Antibody replacements against a DUF3144 domain-containing protein

The target was a DUF3144 domain-containing protein from Chromobacterium, with this sequence: MTSPSTLAKPPPAPSQEQQRLLSQTLDACAMAFNCFALLRSTLTALQSQTPPASHQYLLADLSIQVLDDYAARFQHLYAEVQQAPLEAVSETVTTEIPGA

The starting antibody Fv, numbered sequentially along each chain, was: VH: EVQLQQSGAELVKPGASVKLSCTASGFTITDYWMHWVKQRPEKGLEWIGRILSAYDYIKYDPKFQDKATITADTSSNTAYLQLSSLTSEDTAVYYCAGALRKELDYWGQGTTLTVSS VL: DIQMTQSPASLSASVGETVTITCRASGNIGNRLAWYQQKQGKSPQLLVYNANNLADGVPSRFSGSGSGTQYSLKINSLQPEDFGSYYCQHIYSSPYTFGGGTKLEIK

A model of the two together, with the target as the first chain:
């Protein structure tokens, strides 16, 4: 019985290399989110030291908004990647492919 | 003296669009966050979004993303809220507010929007 | 998105009493919390910013407290002019949601 992955159909059972890339992507997203959370905390602390209605206060607030926007983008990417691997792994169980 | 003067009451039909205005005096809107807030009679306050027009940075509550468009005109020192595809759920008082020194320090008087057939 | 749960929804009290209104955030908001008062037919007015700082002109019988996810507004020795609606709001992350409000009525 032949595996679908041996003919013109690269379905897509992910290779070991592909699974490593997905895992690395999840790790990178988590690192970015944690970095953004630390920066957000730092900017919030700095903002509390500036006079309200000052330009510095507004710049800090804008910076925090930009960090929140990018953090949300990485959270969405993380969720998308996390949902992909389970079905793909199930499809590869029928075949052993050597990894390096 | 800081003031936010909003446009007058509106009575509109379902499906139409409306553009509400908020004119500032005593400060320049390009230097401050300008917010829009919705209040229905039996509901509390709902944050719609805000604009920092000096940097063209606009953020909406996702609930209003397809309903509301916030803009500003620096030459008239005026912020705008446009609401599209109006339904009875859009009947409310709409406030503009400025974050000049602290959270929402200064509020306009509100504009009553009534959507009725 | 962070939701604000405000309680009670309504409160009856007499002049001279002390009342407390609470807000709970669904996540840590780092003291980025404001309280507003809205009298019948008027725009909201800022009472408290950053959880515990009184806005200019607010009487000292008002006080805000709390941290993390739990916040309170206390009104000592209620006066006739204190009756109306009260709202909390966080400005920690978009969307900057309000609590459901508390209507404070004369008993």
């Amino acid at each position: 019985m032949t595996s679908p992955s041996t003919l013109a159909k690269p379905p897509p059972a992910p290779s070991q290399e592909q699974q490593r890339l997905l895992s690395q992507t999840l790790d990178a997203c988590a690192m970015a989110f944690n970095c953004f959370a630390l920066l957000r905390s730092t900017l919030t602390a700095l903002q509390s030291q500036t006079p309200p209605a000052s330009h510095q206060y507004l710049l800090a607030d804008l910076s925090i908004q930009v960090l929140d926007d990018y953090a949300a983008r990485f959270q969405h990417l993380y969720a998308e990647v996390q949902q992909a691997p389970l079905e793909a792994v199930s499809e590869t169980v029928t075949t052993e492919i050597p990894g390096a | 003296e800081v003031q936010l003067q909003q446009s007058g009451a509106e009575l509109v039909k379902p499906g139409a669009s409306v553009k509400l205005s908020c004119t500032a005096s005593g400060f320049t809107i390009t230097d401050y966050w300008m917010h829009w807030v919705k209040q229905r009679p039996e509901k509390g306050l709902e944050w719609i979004g805000r604009i920092l027009s000096a940097y063209d940075y606009i953020k909406y509550d996702p609930k209003f993303q397809d309903k509301a468009t916030i803009t500003a005109d620096t030459s008239s020192n005026t912020a705008y809220l446009q609401l599209s595809s109006l339904t009875s759920e859009d009947t409310a008082v709409y406030y503009c507010a400025g974050a000049l020194r602290k959270e929402l320090d200064y509020w306009g008087q509100g504009t009553t929007l009534t959507v009725s057939s | 998105d962070i939701q604000m749960t405000q309680s009670p929804a309504s409160l009856s009290a007499s002049v001279g009493e002390t009342v407390t209104i609470t807000c709970r955030a669904s996540g840590n908001i780092g003291n980025r919390l404001a309280w507003y008062q809205q009298k019948q037919g008027k725009s909201p007015q800022l009472l408290v910013y950053n959880a515990n700082n009184l806005a200019d002109g607010v009487p000292s019988r008002f006080s805000g407290s709390g941290s993390g996810t739990q916040y309170s507004l206390k009104i000592n020795s209620l006066q006739p002019e204190d009756f109306g609606s009260y709202y909390c709001q966080h400005i920690y992350s978009s969307p900057y949601t309000f609590g459901g409000g508390t209507k404070l009525e004369i008993k």

All structures and outcomes here were computed rather than measured, so every statement about binding is a prediction.

The first design combined heavy Y57M in CDR-H2 with light Y92A in CDR-L3, removing two aromatic rings. The starting antibody had no reliable placement on the target, so neither tyrosine had known partners. The modelled interface deteriorated. The new design could not be placed with confidence either, and the start remained the incumbent.

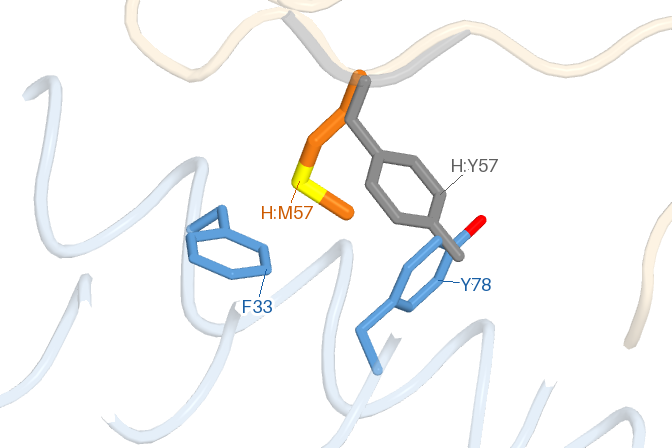
Heavy Y57M near target F33 and Y78, with the old binder laid onto the new pose, the old side chain in gray, the new one in orange and target residues in blue. Only one of the repeated predictions is pictured each time, with dashes for its possible hydrogen bonds; a bond that most other predictions lack is treated as absent in the text.

Next came heavy R50G, stripping a charged side chain from CDR-H2, and light Y92F, removing just a hydroxyl. Neither original residue had assignable contacts. The result was a poorer modelled interface, with no dependable pose to explain it.

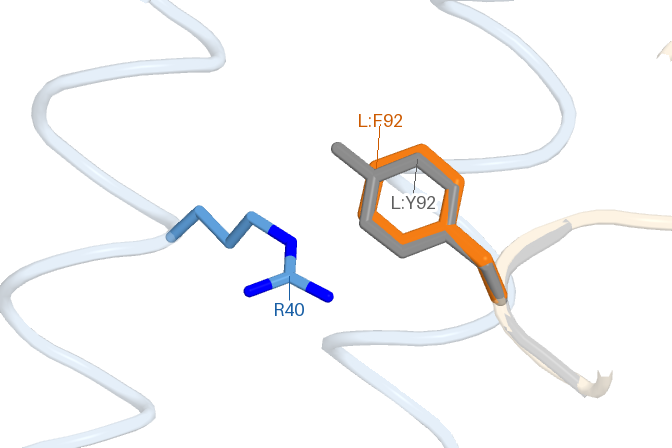
Light Y92F near target R40, with the old binder laid onto the new pose.

Heavy R50L and heavy R101T, the latter in CDR-H3, exchanged two arginines of unknown role for neutral residues. Again the modelled interface deteriorated. The placement stayed uncertain, so the loss could not be traced to either charge.

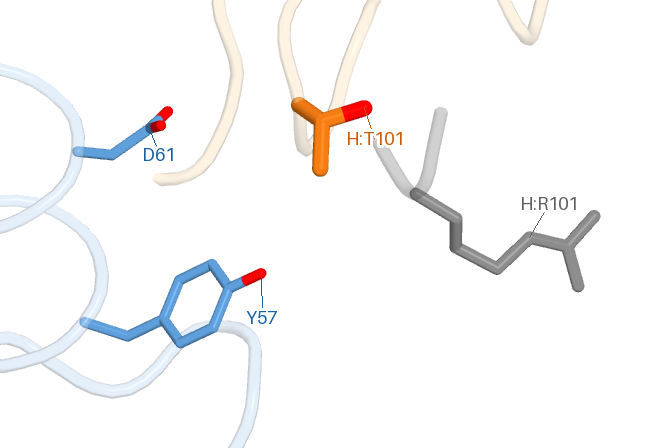
Heavy R101T near target Y57 and D61, with the old binder laid onto the new pose.

Heavy W33F shrank an aromatic side chain in CDR-H1, while light S94G removed a small polar one in CDR-L3. Their original partners were likewise undefined. This pair weakened the modelled interface and yielded no trustworthy contacts.

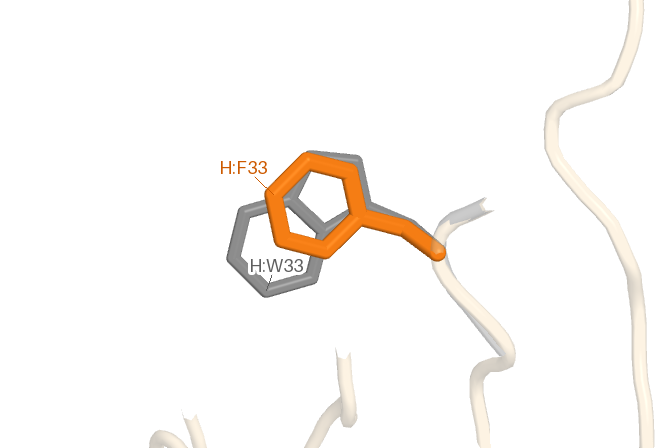
Heavy W33F, with the old binder laid onto the new pose and no target residue near enough to draw.

Another design paired heavy Y55L in CDR-H2 with light R32N in CDR-L1, both at positions without established contacts. The modelled interface came out worse, and the antibody still lacked a convincing position on the target.

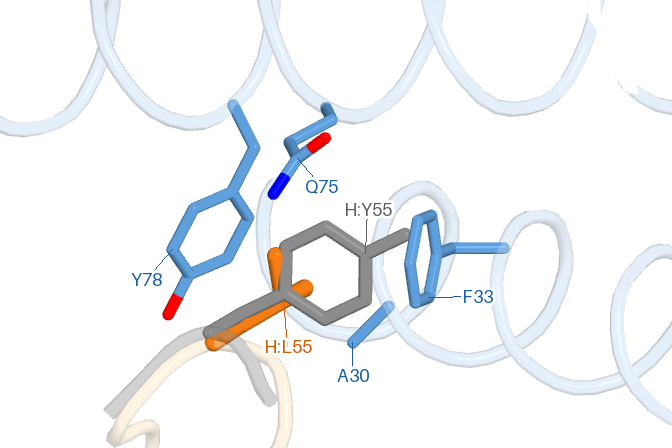
Heavy Y55L near target A30, F33, Q75 and Y78, with the old binder laid onto the new pose.

Heavy Y57R added a positive charge to CDR-H2, and heavy K102T took one from CDR-H3. What the old residues touched was unknown. The modelled interface deteriorated, for reasons the uncertain pose could not reveal, and the start was kept.

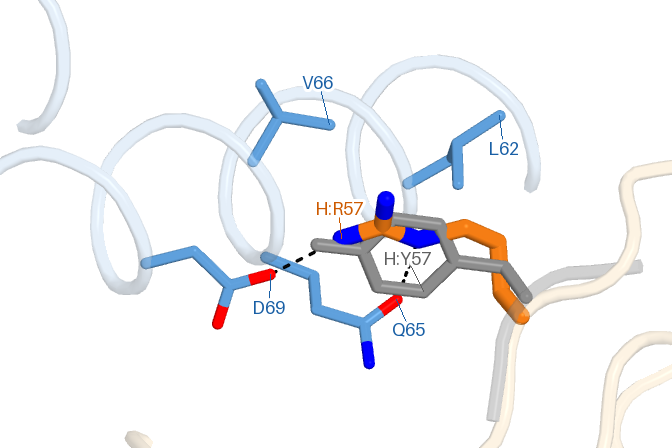
Heavy Y57R with target L62, Q65, V66 and D69.

Heavy L100T in CDR-H3 was then tried with light S93R in CDR-L3, again replacing residues with no defined partners. The modelled interface improved, and a credible pose emerged. Heavy T100 rested against target A53, their backbones joined by a hydrogen bond, and light R93 lay against target D68. A smaller residue may have let CDR-H3 approach the target's loop, while arginine plausibly suited the acidic aspartate, but the two effects were not separated. Both replacements entered the new incumbent.

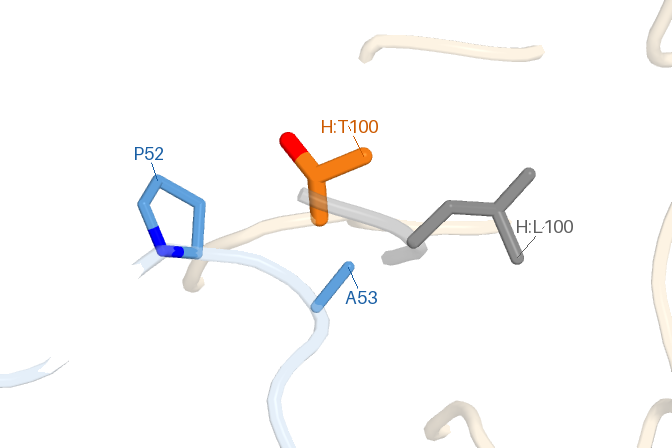
Heavy L100T with target P52 and A53.

On that background came heavy Y32F in CDR-H1 and heavy L52A in CDR-H2. The tyrosine had leaned on target A53, and the leucine on target L58 and L62. Here too the modelled interface improved. Heavy F32 kept its contact with A53, whereas heavy A52 only grazed L58. Around them, heavy W33 now packed against target L58, and both heavy D31 and the backbone of heavy T30 formed hydrogen bonds to target H55. Heavy K102 lost an unfavorable closeness to the similarly charged target R40, and light Y92 stopped packing against that arginine. Trimming the leucine may have let CDR-H1 settle closer, though neither replacement could be credited alone. This design became the incumbent.

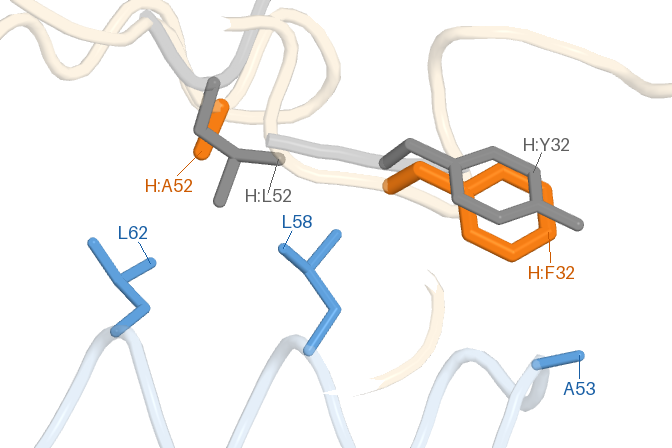
Heavy Y32F and heavy L52A with target A53, L58 and L62.

Light G30D and light N31S altered neighboring CDR-L1 residues, neither of which made lasting contact with the target. The modelled interface was essentially unchanged. The new residues also stayed out of contact, which probably explained why even an added charge mattered so little. The incumbent stood.

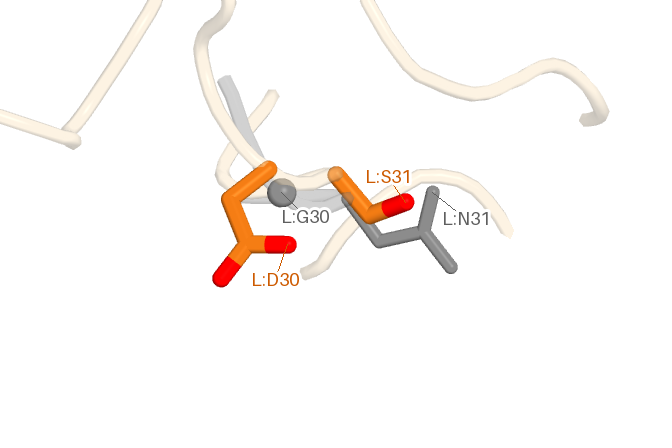
Light G30D and light N31S, with no target residue near enough to draw.

The following design carried heavy Y55R and light Y92W. Heavy Y55 had hydrogen-bonded to target H55 and packed against H55, L59 and L62, while the backbone of light Y92 had hydrogen-bonded to target R40. The modelled interface deteriorated sharply, and the pose was no longer reliable. A charged arginine would be a poor match for the leucines that the ring had covered, although the bulkier tryptophan could also have contributed. Neither replacement was kept.

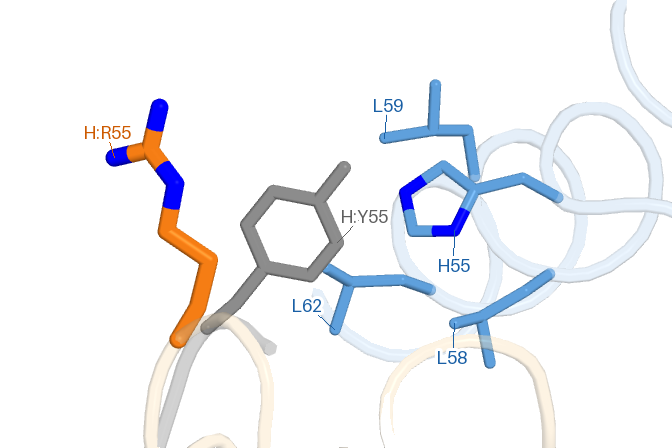
Heavy Y55R with target H55, L58, L59 and L62, the variant laid onto the earlier design's pose.

Light R32E reversed a charge in CDR-L1, and light Y96F removed a hydroxyl in CDR-L3. The old residues had only brushed target T44 and Q65, respectively. The pair improved the modelled interface. Those glancing contacts persisted, and light Y92 regained its packing against target R40. Less positive charge on the light chain may have eased its approach to that arginine, but no direct contact of either new residue explained the gain. Both were carried forward in the incumbent.

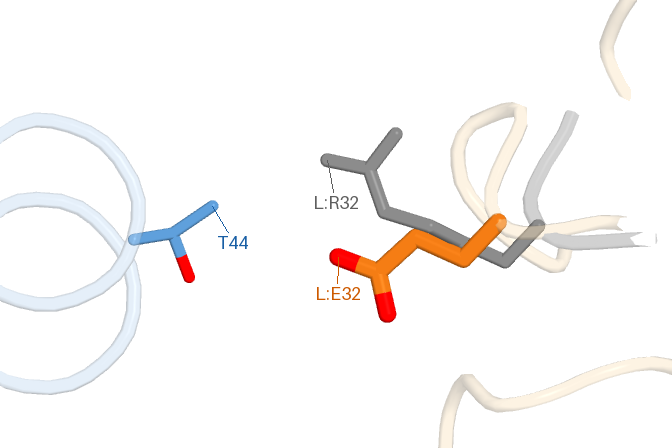
Light R32E with target T44.

Heavy F32V and heavy Y55I then put branched aliphatic side chains in place of two rings, one lying on target A53 and the other engaging target H55, L59 and L62. A large deterioration of the modelled interface followed. Heavy V32 still reached A53, but heavy I55 held only L62. The hydrogen bond from the heavy T30 backbone to target H55 disappeared, as did the packing of heavy W33 on target Q65, although heavy A52 gained contact with target L58. Isoleucine, lacking tyrosine's reach and hydroxyl, seemed the likelier cause, and the design was set aside.

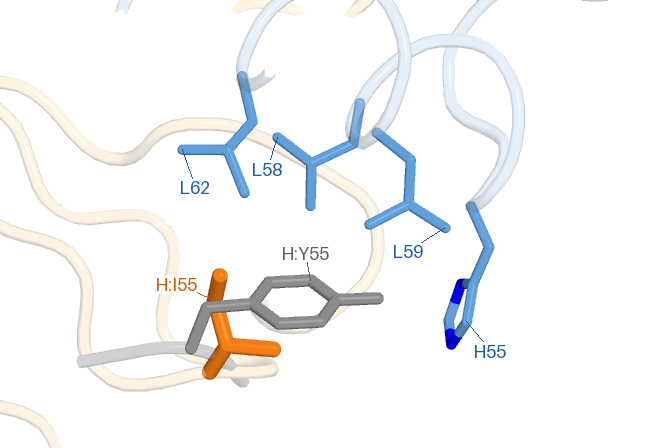
Heavy Y55I with target H55, L58, L59 and L62.

Heavy K102G was combined with light F96Y, which restored the original tyrosine. The lysine had packed against target D61 and formed a salt bridge with it, and the phenylalanine had just skimmed target Q65. The modelled interface deteriorated. Glycine made no persistent contact, while light Y96 skimmed Q65 as before. Losing the charge pair was the most evident explanation, though the returning hydroxyl may have shared the cost. The incumbent was retained.

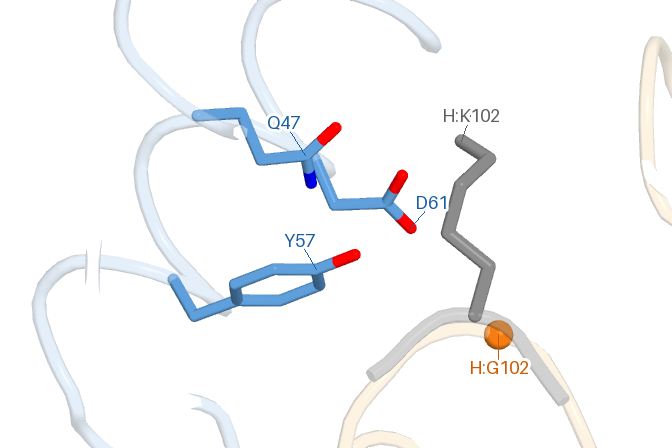
Heavy K102G with target Q47, Y57 and D61.

Heavy F32Y, another reversion, accompanied heavy Y55V. In the incumbent, these positions touched target A53 and the patch of target H55, L59 and L62, respectively. The modelled interface again fell behind. Heavy Y32 preserved the A53 contact, but heavy V55 scarcely reached L62, and the heavy T30 backbone lost its bond to H55. Valine was probably too short to span the patch and could offer the histidine no side-chain hydrogen bond. The design was dropped.

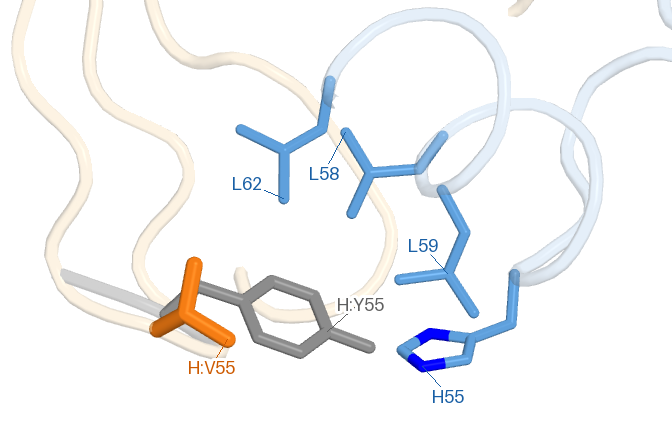
Heavy Y55V with target H55, L58, L59 and L62.

Heavy Y55L returned, now with heavy T100N. The tyrosine had bridged target H55, L59 and L62, and the threonine had both packed against target A53 and bonded to its backbone. This time the modelled interface deteriorated greatly. Heavy N100 kept the backbone bond but lost the packing. Heavy L55 touched only L62, and the link from heavy T30 to target H55 broke once more. Leucine, isoleucine and valine had thus all given up H55 and L59, suggesting that hydrophobicity alone was insufficient, although each came with a second replacement. The incumbent stayed.

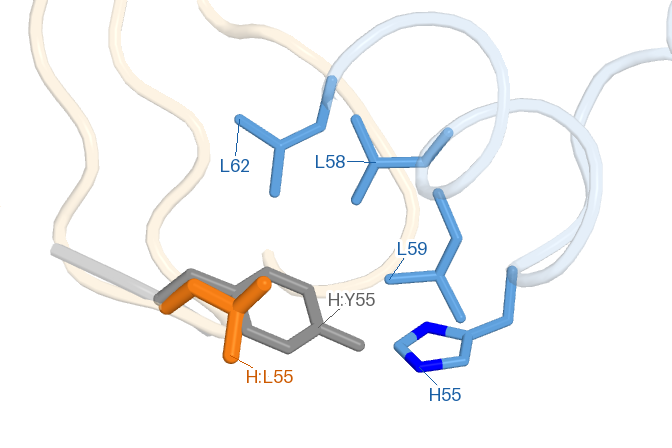
Heavy Y55L with target H55, L58, L59 and L62.

The next pair was heavy W33Y and heavy K59H, the latter in CDR-H2. The tryptophan had covered target L58, D61, L62 and Q65, with a hydrogen bond to D61. The lysine had lain along target Q65 and D69, forming a salt bridge with D69. The modelled interface became much worse. Heavy Y33 retained L58 and D61 and bonded to the L62 backbone, but no longer packed against L62 or Q65. Heavy H59 made only a hydrogen bond to D69. Target Q65 also lost its hydrogen bonds to heavy R50 and light S94 and its packing with heavy Y57. A smaller ring and a shorter, mostly neutral side chain had apparently loosened the network around this glutamine. Both were discarded.

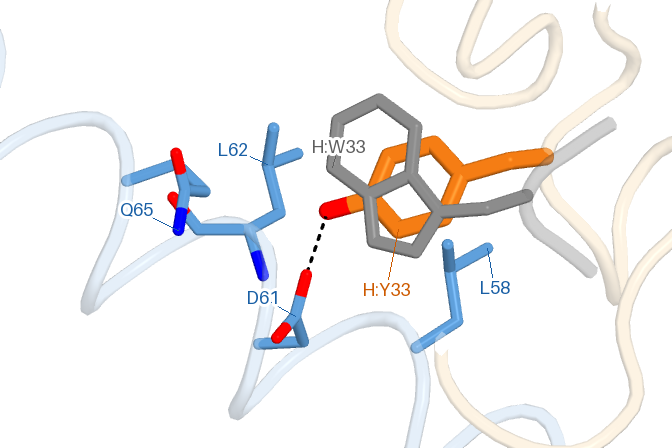
Heavy W33Y with target L58, D61, L62 and Q65.

Heavy F32Y was also tried with heavy K102V, changing the ring that lay on target A53 and the lysine paired with target D61. The modelled interface deteriorated substantially. Tyrosine maintained the A53 contact, while valine had no stable partner. As with glycine, the missing salt bridge was a likely cause, though the contacts did not explain why this loss was larger. The incumbent was unchanged.

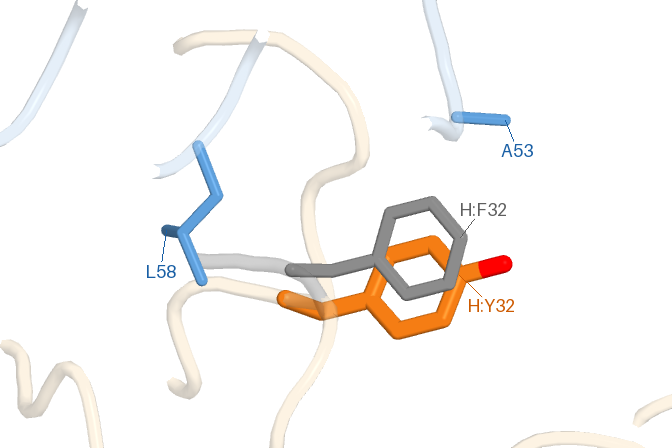
Heavy F32Y with target A53 and L58.

The best design overall therefore carried heavy Y32F, L52A and L100T with light R32E, S93R and Y96F. Its modelled interface was greatly improved over the start, although the prediction was only moderately confident.

Its sequence was: VH: EVQLQQSGAELVKPGASVKLSCTASGFTITDFWMHWVKQRPEKGLEWIGRIASAYDYIKYDPKFQDKATITADTSSNTAYLQLSSLTSEDTAVYYCAGATRKELDYWGQGTTLTVSS VL: DIQMTQSPASLSASVGETVTITCRASGNIGNELAWYQQKQGKSPQLLVYNANNLADGVPSRFSGSGSGTQYSLKINSLQPEDFGSYYCQHIYRSPFTFGGGTKLEIK

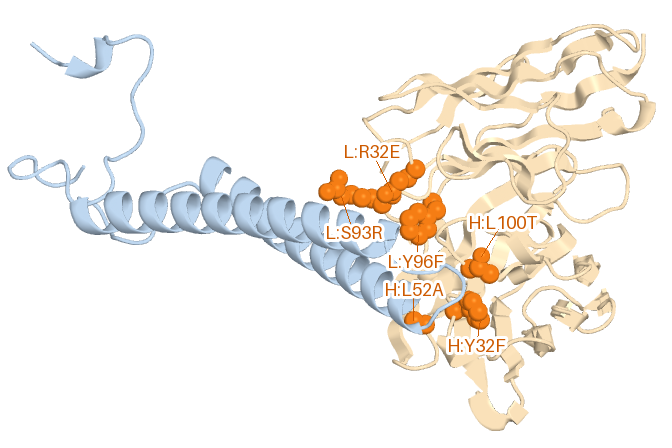
The whole final complex, with the target in pale blue, the binder in pale orange and side chains that differ from the start as orange spheres.

Taken together, the predictions favored large aromatic side chains over the target's helical surface from H55 to V66. Tryptophan at heavy 33 covered target L58 and L62 while bonding to D61. Tyrosine at heavy 55 joined the leucine patch to target H55, which heavy T30 and D31 also held. Tyrosine at heavy 57 lay across target L62, Q65 and V66 and bonded to D69.

The target's acidic residues favored long, positive partners: heavy R50 and K102 for D61, heavy K59 for D69, and light R93 for D68, although R93 also sat near the like charge of target R40. Target Q65 took hydrogen bonds from heavy R50 and light S94. Target A53 was met by phenylalanine at heavy 32 and threonine at heavy 100, and heavy R101 packed against target P52 and Y57. Alanine at heavy 52, glutamate at light 32 and phenylalanine at light 96 belonged to favored pairs despite making little contact.

With the caution that every replacement was tested in a pair, the predictions argued against aliphatic or charged residues at heavy 55, a smaller ring at heavy 33, and removing the lysines at heavy 59 and 102. They favored keeping broad rings that could both pack and hydrogen-bond, flanked by positive charges facing the target's aspartates.